# Reading a nanobody interface, substitution by substitution

The target is a DUF3717 domain-containing protein from Comamonadaceae, possibly a single domain of it: MSQLHFAQLNAALSRCMAEHPPEGQEHRLHADANLMGGLWARMVVERLDTVDLVDVDVRVQQAIELWSPAT

The starting binder is a 126-residue nanobody (VHH): QVQLVESGGGLVQAGGSLRLSCAVSGRTAGRLSLGWFRQAPGKEREFVAGISWRGNIPYVADSAKGRFTISRDNAKNSVYLQMDSLKPEDTALYYCAAFRLTADPDTPASPSDVYWGQGTQVTVSS

The predicted pose of the binder on its target:
């Protein structure tokens, strides 16, 4: 069973934001950071260390995969 | 070990402005990212704005772009949310939060490592 750990999400989000800092006067986040940020906020509020990947939007999963640190 | 105290909420008419403050105390407060979340009645808590501890780089959620500005005063260990052009849908309980946003594999983050304030109410009348 595949589960997503908060630490994985937090790392992917951090890397995306470091590579693509918020831009413009409105501080616009990269599209992938916005996607991951929604799940990040939910997991923080609900105190979820893990979520089942089957319950995660496929676009968010793709963003996490792209931005995850190499092993 | 980190305490957060919000202030500055209140009742304001649509189109008005408010400035929220969050005083942060504790041994490690200067190494945490700070941000604001909000929870409207009947809705889940959502991210509003944050500012990184390194470089003090602000970031703002889409719902608040162009209207809200986050800033940090390191000398006072405080973060501020300037809210302009307020709308009734901005009505919510606003929470200050301190958290680590890091890819460092030696210090993996946990949701239980987020520190929360008690919240300050913002009410925007139409």
């Amino acid at each position: 069973m595949s589960q997503l750990h908060f630490a994985q999400l937090n790392a992917a989000l951090s890397r995306c934001m470091a590579e693509h800092p918020p831009e413009g006067q409105e501080h616009r986040l990269h599209a992938d950071a916005n996607l991951m940020g929604g799940l990040w906020a939910r997991m923080v509020v609900e105190r979820l260390d893990t979520v089942d990947l089957v319950d995660v939007d496929v676009r968010v999963q793709q963003a996490i995969e792209l931005w995850s640190p190499a092993t | 070990q980190v305490q957060l105290v919000e202030s500055g909420g209140g009742l304001v008419q649509a189109g008005g402005s408010l400035r929220l403050s969050c005083a942060v105390s504790g041994r490690t407060a200067g190494r945490l990212s700070l941000g604001w979340f909000r929870q409207a009645p009947g809705k889940e808590r959502e991210f509003v704005a944050g500012i990184s501890w390194r470089g003090n780089i602000p970031y703002v959620a889409d719902s608040a772009k162009g209207r809200f500005t986050i800033s940090r005063d390191n000398a006072k260990n405080s973060v501020y949310l300037q809210m302009d052009s307020l709308k009734p849908e901005d009505t919510a309980l606003y929470y200050c939060a301190a958290f680590r946003l890091t890819a460092d594999p030696d210090t993996p983050a946990s949701p239980s490592d987020v520190y929360w304030g008690q919240g300050t109410q913002v009410t925007v009348s139409s």

The site is largely helical. The nanobody's CDR3 lies along target Phe6, Asn10, Leu13 and Ser14 and reaches the loop at Arg47 to Asp49. CDR2 sits near target Met17, Pro22 and His27, while the framework meets target Trp40, Val44 and Val45.

All structures and binding effects here come from a prediction model, not from experiments. Numbering runs sequentially along each chain, without an antibody scheme. Every substitution is in the binder, and each mutant is built on and compared with the incumbent, the best design so far.

## Thr102Tyr

Q: What does Thr102Tyr, a large ring in CDR3, do?

A: The model finds it less likely to bind. Thr102 hydrogen-bonds to target Asn10 through its backbone, which tyrosine could also do, so bulk may be the difficulty. The mutant cannot be placed reliably, leaving its new contacts unknown.

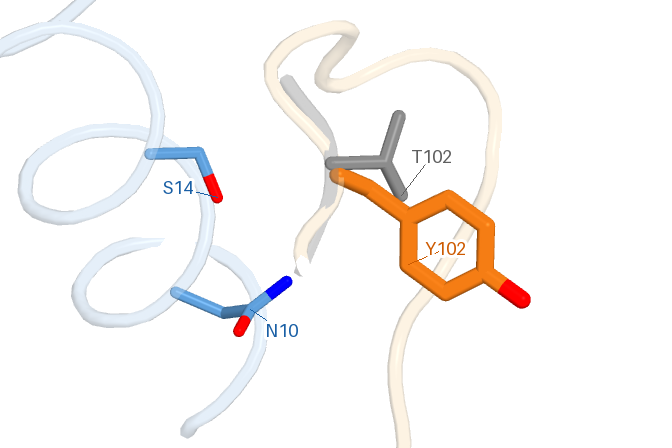
Thr102Tyr near target Asn10 and Ser14, with the old side chain gray, the new one orange and target residues blue. These views use one predicted model apiece and draw its polar contacts as dashes; only those that persist from model to model count as bonds in the text.

## Tyr59Trp + Leu101Ile + Ala103Leu

Q: How does Tyr59Trp + Leu101Ile + Ala103Leu, spanning CDR2 and CDR3, fare?

A: Binding becomes less likely, by the model. Tyr59 rests against target Met17, Pro22 and Leu29; Leu101 against target Leu13, Ser14 and Met17; Ala103 against target Ala11 and Arg15. Three fitted surfaces change shape together, and with no dependable pose, none can be singled out.

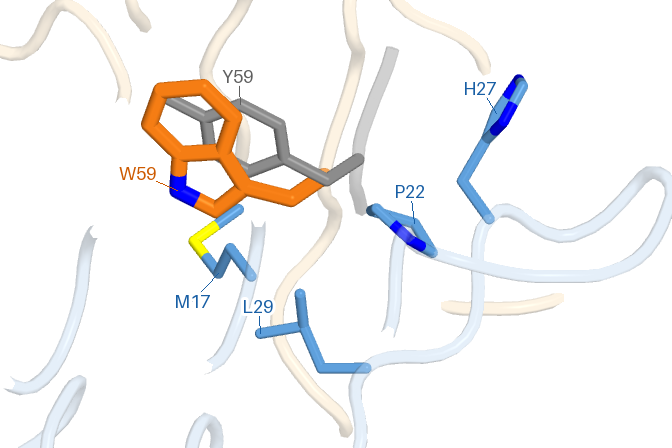
Tyr59Trp with target Met17, Pro22, His27 and Leu29.

## Thr102Tyr + Ala103Leu + Pro108Leu

Q: What comes of enlarging three CDR3 residues with Thr102Tyr + Ala103Leu + Pro108Leu?

A: This mutant is predicted to be less likely to bind, and its placement is uncertain. Pro108 only grazes target Ala7, though its ring may restrain the loop. Thr102Tyr already does harm alone, so the leucines cannot be judged, except that they fail to rescue it.

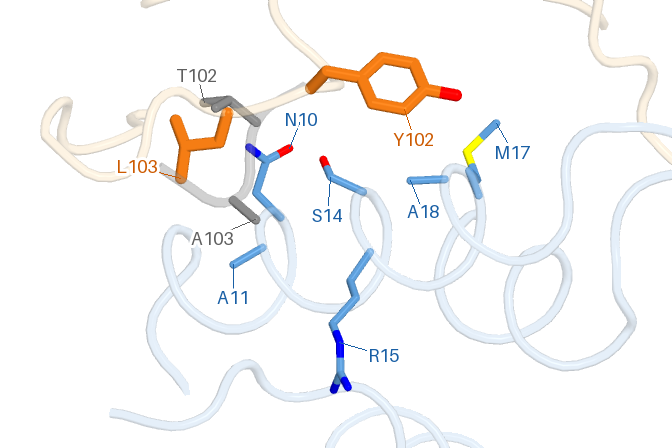
Thr102Tyr + Ala103Leu beside target Asn10, Ala11, Ser14 and Arg15.

## Tyr59Phe + Phe99Asp + Leu101Phe

Q: What about Tyr59Phe in CDR2, with Phe99Asp + Leu101Phe in CDR3?

A: The modelled chance of binding falls, and no clear pose emerges. Phe99 lies against target Trp40, where a small, charged aspartate would be a poor replacement for a ring. That is only one suspect, since position 59 also loses a hydroxyl and position 101 grows.

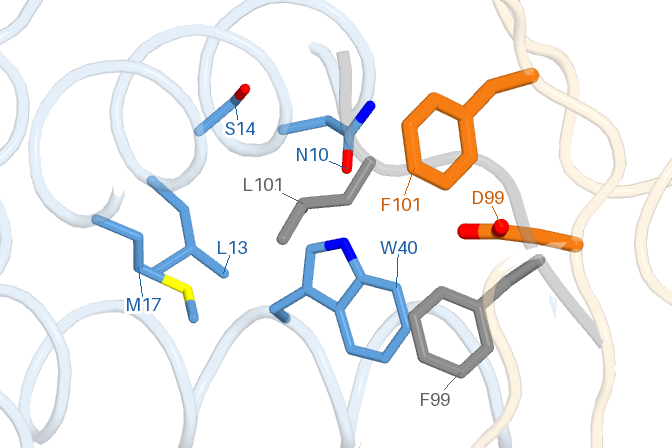
Leu101Phe and Phe99Asp, overlaid on the earlier pose, with target Leu13, Met17 and Trp40.

## Leu101Gln + Ser110Gly + Pro111Lys

Q: How does CDR3 respond to Leu101Gln + Ser110Gly + Pro111Lys?

A: By the model, the mutant is far less likely to bind. Ser110 hydrogen-bonds to target Asp49, and Pro111 nestles among target Phe6, Arg47, Leu48 and Asp49. Removing that hydroxyl while making two nonpolar contact residues polar plausibly explains the drop, though no trustworthy pose confirms it.

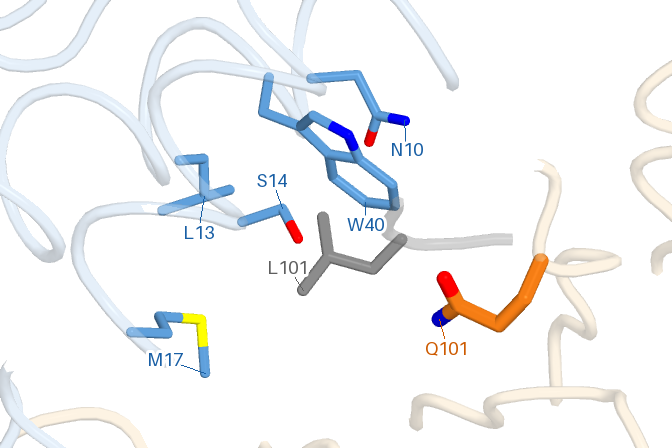
Leu101Gln, overlaid on the earlier pose, with target Leu13, Ser14 and Met17.

## Ser112Leu

Q: What happens with Ser112Leu, late in CDR3?

A: The model rates binding less likely and cannot settle on a pose. Ser112 has no consistent contact with the target, so the contacts do not explain this result.

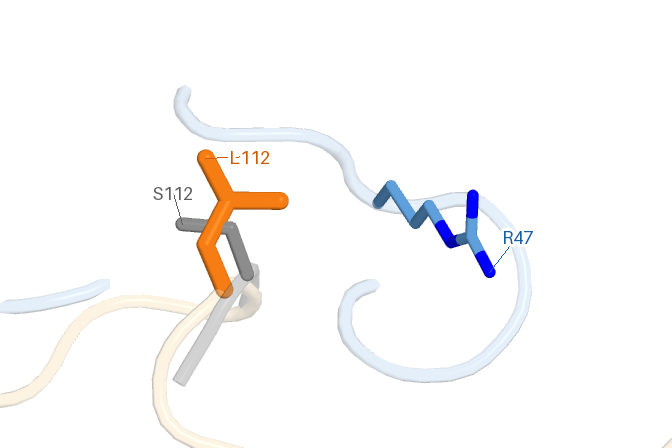
Ser112Leu near target Arg47.

## Tyr59His

Q: What does exchanging CDR2 rings with Tyr59His do?

A: It leaves the nanobody less likely to bind, by the model. Histidine is smaller and more polar, and may cover target Met17, Pro22 and Leu29 less well than tyrosine. Its actual position is unresolved.

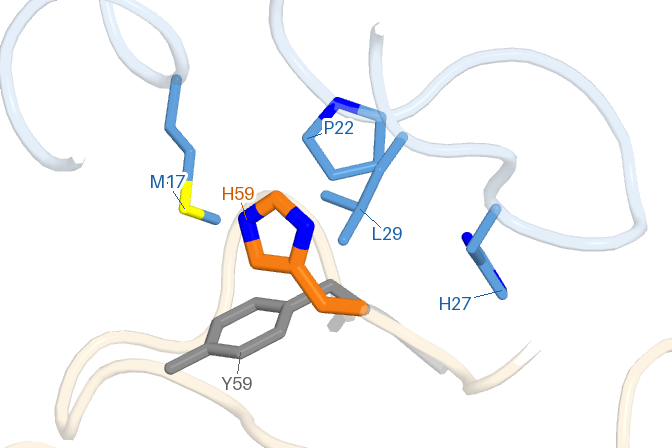
Tyr59His, overlaid on the earlier pose, with target Met17, Pro22, His27 and Leu29.

## Pro58Gln + Pro108Met + Pro111Met

Q: What follows from replacing three loop prolines with Pro58Gln + Pro108Met + Pro111Met?

A: Predicted binding becomes far less likely, with no reliable pose. Pro58 touches target His27, and Pro111 sits beside target Phe6. Proline restricts the backbone, so the substitutions may loosen both CDR2 and CDR3 as well as altering these contacts.

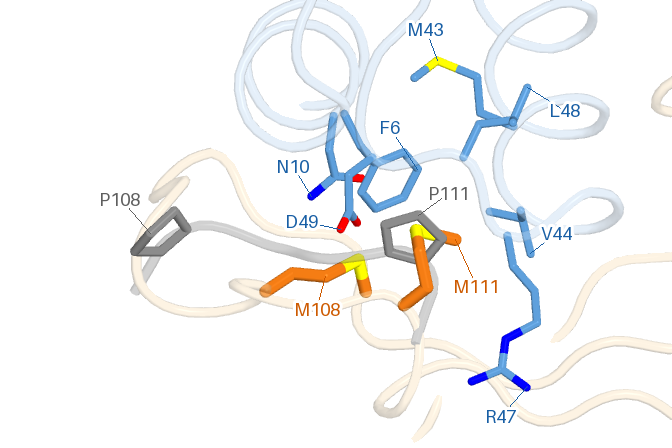
Pro111Met and Pro108Met with target Phe6, Asn10, Arg47 and Asp49.

## Leu101Phe

Q: How does Leu101Phe behave alone?

A: The mutant is less likely to bind, according to the model. Both residues are hydrophobic, which suggests that shape matters: a flat ring may not fit where leucine meets target Leu13, Ser14 and Met17. The pose is too uncertain to check.

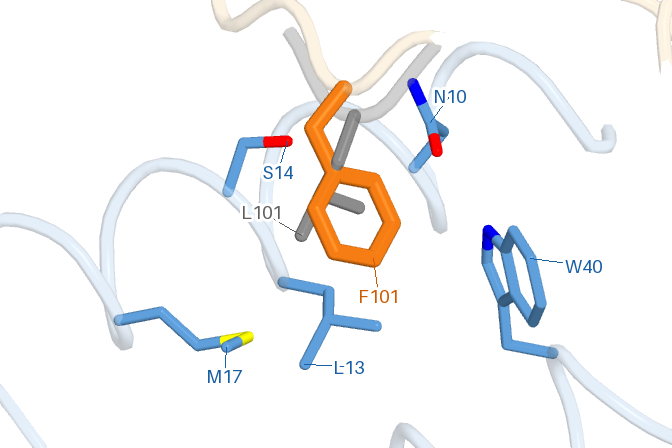
Leu101Phe with target Leu13, Ser14 and Met17.

## Pro58Phe

Q: What does Pro58Phe do in CDR2?

A: The model makes it far more likely to bind, and it becomes the incumbent. Where proline touched target His27, phenylalanine lies against the hydrophobic target Leu13 and Met17, and its backbone hydrogen-bonds with that of target Asn34. Unlike proline, it has a backbone NH to offer, so both side chain and main chain may contribute.

The whole pose shifts. Binder Phe47 gains contact with target Trp40 and Ala41, and binder Asn56 bonds to the backbone of target Met17. Binder Tyr59 leaves target Met17, binder Lys65 leaves target Glu26, and binder Ser110 loses its bond to target Asp49.

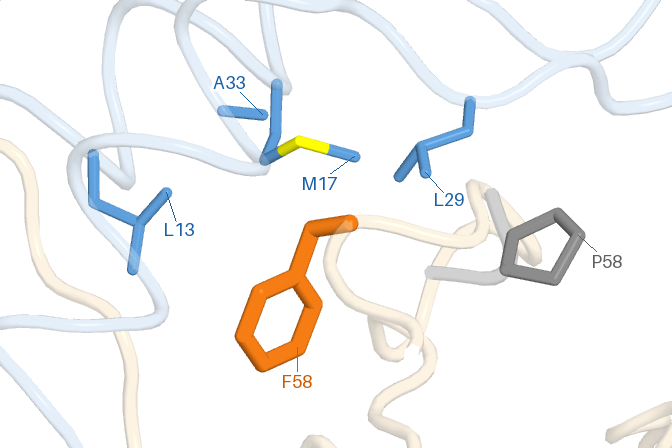
Pro58Phe, with the old binder overlaid on the new pose, beside target Leu13, Met17, Leu29 and Ala33.

## Ser52Ile + Arg54Pro + Pro111Leu

Q: With Phe58 in place, how does Ser52Ile + Arg54Pro + Pro111Leu fare?

A: Binding is far less likely, by the model, and the pose is indeterminate. In CDR2, Ser52 just brushes target Met17, and Arg54 target Ala18 and Pro22. Pro111 has a fuller seat, now including target Met43. Losing it could matter, as could forcing a proline into CDR2.

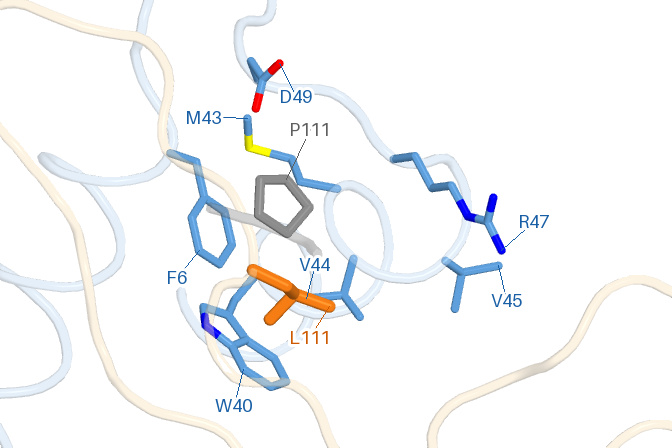
Pro111Leu, overlaid on the earlier pose, with target Phe6, Met43, Arg47 and Asp49.

## Gly55Glu + Tyr59Arg + Thr102Ile

Q: What is the effect of Gly55Glu + Tyr59Arg in CDR2, with Thr102Ile in CDR3?

A: The modelled likelihood of binding drops sharply. Gly55 makes a backbone hydrogen bond to target His27, Tyr59 now covers target Asn34, Gly37 and Gly38, and Thr102 is peripheral. Glutamate may restrict the backbone, and arginine may suit that flat patch poorly, but there is no firm pose to tell.

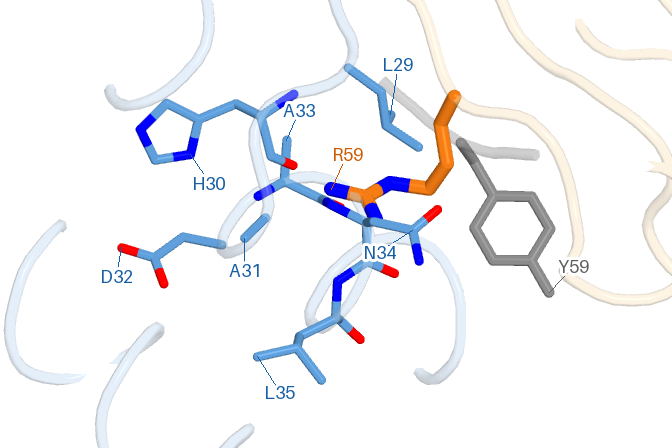
Tyr59Arg, overlaid on the earlier pose, with target Leu29, Ala33 and Asn34.

## Thr28Gly + Ser52Thr + Thr107Val

Q: What does Thr28Gly + Ser52Thr + Thr107Val, one substitution per CDR, do?

A: It is about as likely to bind as the incumbent, by the model, and is not kept. Threonine's extra methyl at position 52 firms up the contact with target Met17. Position 28 still has no steady contact, and Val107 skims target Ala7 as threonine did.

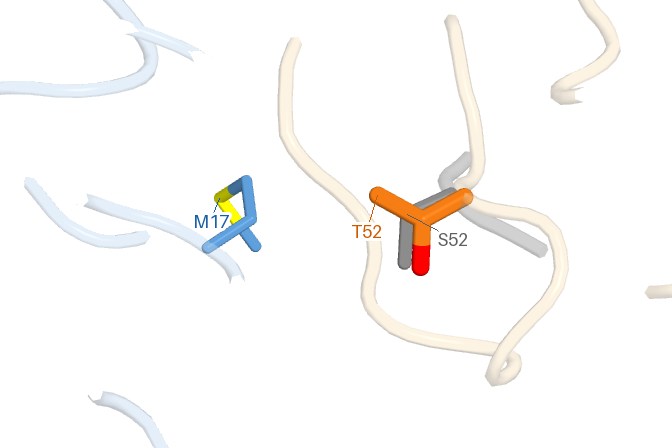
Ser52Thr beside target Met17.

## Leu101Lys

Q: What does the charge introduced by Leu101Lys do?

A: The model judges binding less likely. Leu101 lies against target Leu13 and Ser14, with a backbone hydrogen bond to the latter; lysine holds no steady contact. Neighbouring binder Arg100 also loses its backbone bond to target Asn10, suggesting that leucine anchors this stretch.

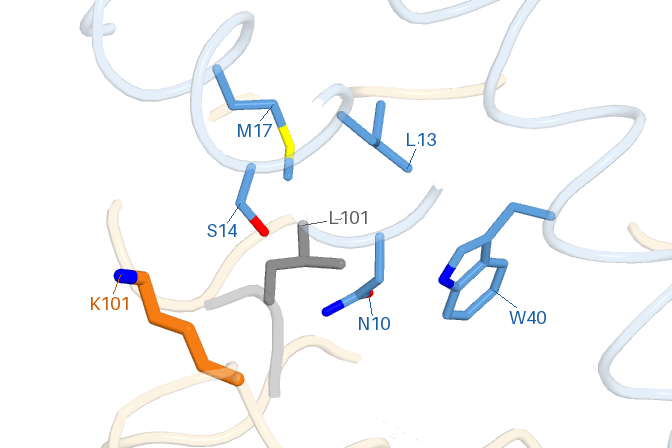
Leu101Lys with target Asn10, Leu13 and Ser14.

## Tyr59Ser + Pro105Gln + Pro111Gln

Q: How does the polar trio Tyr59Ser + Pro105Gln + Pro111Gln fare?

A: This mutant is far less likely to bind in the model, which finds no convincing pose. Serine removes the ring over target Gly37 and Gly38. The glutamines replace Pro105, against target Ala11 and Pro69, and Pro111, against target Phe6 and Met43. Lost nonpolar surface and a looser CDR3 are both plausible causes.

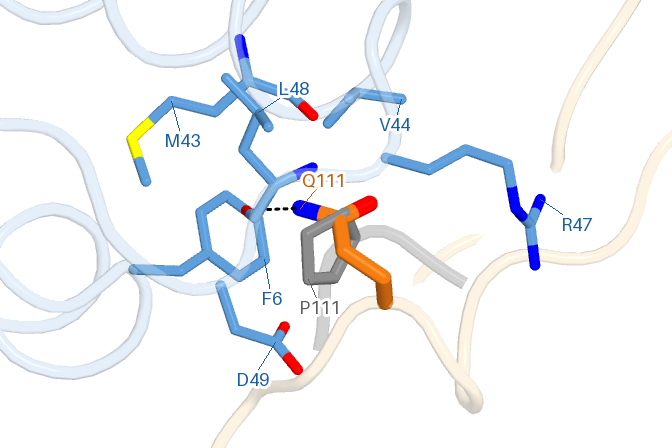
Pro111Gln with target Phe6, Met43, Arg47 and Asp49.

## Ala103Val

Q: What does Ala103Val do in CDR3?

A: The predicted likelihood of binding is essentially unchanged, so the incumbent stays. Alanine lightly touches target Ala11, Ser14 and Arg15, while valine presses more closely on the last two. There seems to be room here, but little reward for filling it.

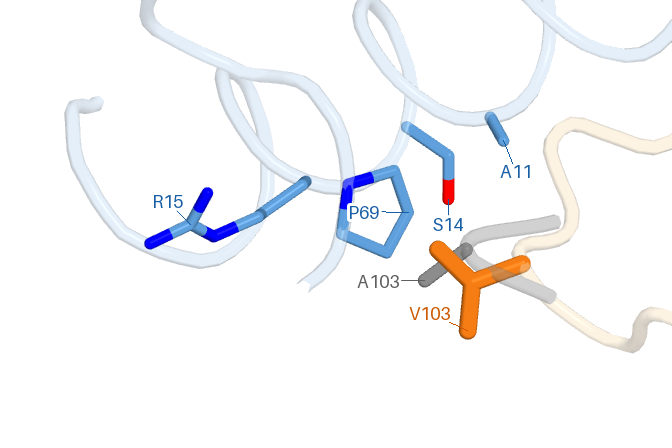
Ala103Val with target Ala11, Ser14 and Arg15.

## Thr28Gly + Ser52Thr + Asn56Leu

Q: What happens when Thr28Gly + Ser52Thr is joined by Asn56Leu in CDR2?

A: The mutant is more likely to bind, by the model, and all three substitutions enter the new incumbent. Asn56 hydrogen-bonds to the backbone of target Met17 and His20 and touches target Met17 and Pro22. Leucine gives up those bonds and lies against target Met17 and Glu26. Thr52 again meets target Met17, and Gly28 has no steady contact.

The other two substitutions made no difference alongside Thr107Val, which points to Leu56, though it is never tested alone. Extra nonpolar cover for the methionine may outweigh hydrogen bonds that water could equally supply.

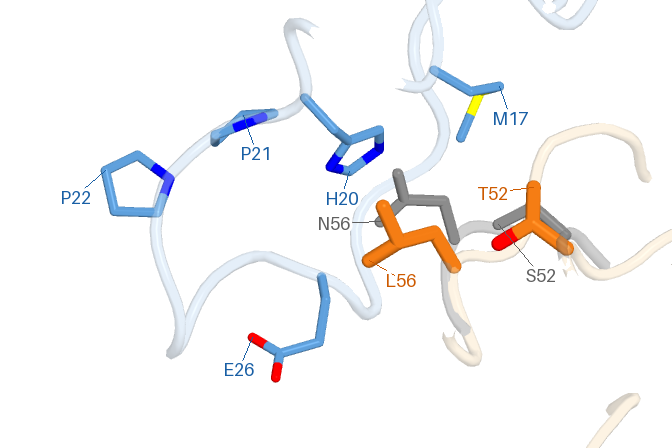
Asn56Leu and Ser52Thr with target Met17, His20, Pro22 and Glu26.

## Leu101Asn

Q: What about Leu101Asn, similar in size but polar?

A: By the model, binding is far less likely. Asparagine hydrogen-bonds to target Ser14 and touches target Met17, but loses target Leu13. Binder Arg100 loses its bond to target Asn10, and binder Ala103 leaves target Ala11. A polar contact apparently cannot replace leucine's hydrophobic fit.

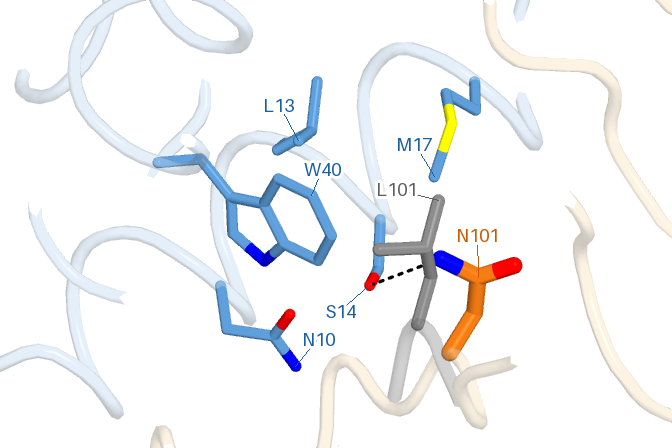
Leu101Asn with target Asn10, Leu13, Ser14 and Met17.

## Phe99Trp + Pro108Glu + Pro111Tyr

Q: How does Phe99Trp + Pro108Glu + Pro111Tyr, all in CDR3, fare?

A: The model finds it far less likely to bind. Trp99 keeps the contact with target Trp40, while Glu108 loses proline's light touch on target Ala7. Tyr111 retains target Arg47 and Asp49 but trades target Phe6 for Val44 and Leu48.

Binder Leu101 loses its backbone bond to target Ser14, and binder Ala103 picks one up while leaving target Ala11 and Arg15. Binder Phe37 and Pro105 gain contact with target Trp40 and Ala11, respectively. CDR3 seems to settle differently, though no single substitution can be blamed.

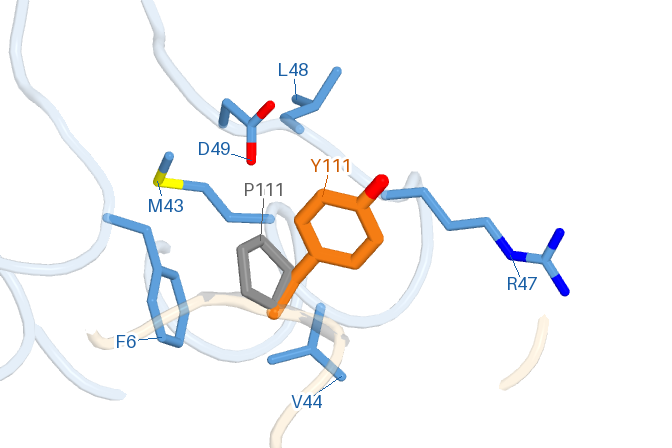
Pro111Tyr with target Phe6, Val44, Arg47, Leu48 and Asp49.

## What this target wants

The best design is Thr28Gly + Ser52Thr + Asn56Leu + Pro58Phe: QVQLVESGGGLVQAGGSLRLSCAVSGRGAGRLSLGWFRQAPGKEREFVAGITWRGLIFYVADSAKGRFTISRDNAKNSVYLQMDSLKPEDTALYYCAAFRLTADPDTPASPSDVYWGQGTQVTVSS

By the model, it is far more likely to bind than the starting nanobody, and its interface is predicted with confidence.

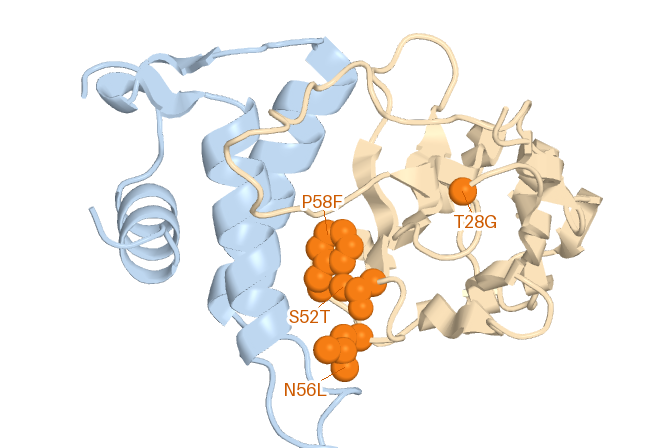
The final complex, with the target pale blue, the binder pale orange and side chains that differ from the start as orange spheres.

The predictions favor nonpolar cover for target Leu13 and Met17. Phe58 reaches both and makes a backbone bond to target Asn34, while Leu56 and Thr52 add to the cover on the methionine. At position 101 they favor leucine, since aromatic, charged and polar replacements each fare worse alone. Backbone bonds from binder Arg100 and Leu101 to target Asn10 and Ser14 accompany that fit.

They also favor keeping Tyr59, which covers target Gly37 and Gly38, and Pro111, beside target Phe6. Every mutant replacing either does worse, although Pro111 is only changed in combinations. Binder Phe47 and Phe99 supply rings against target Trp40, and binder Val114 and Trp116 cover target Val44. Position 103 accepts alanine or valine.

The predictions disfavor polarity at position 101, tyrosine at 102, leucine at 112 and combinations that strip several prolines from CDR3. Added contacts alone are a poor guide, and whether any of these designs really binds remains untested.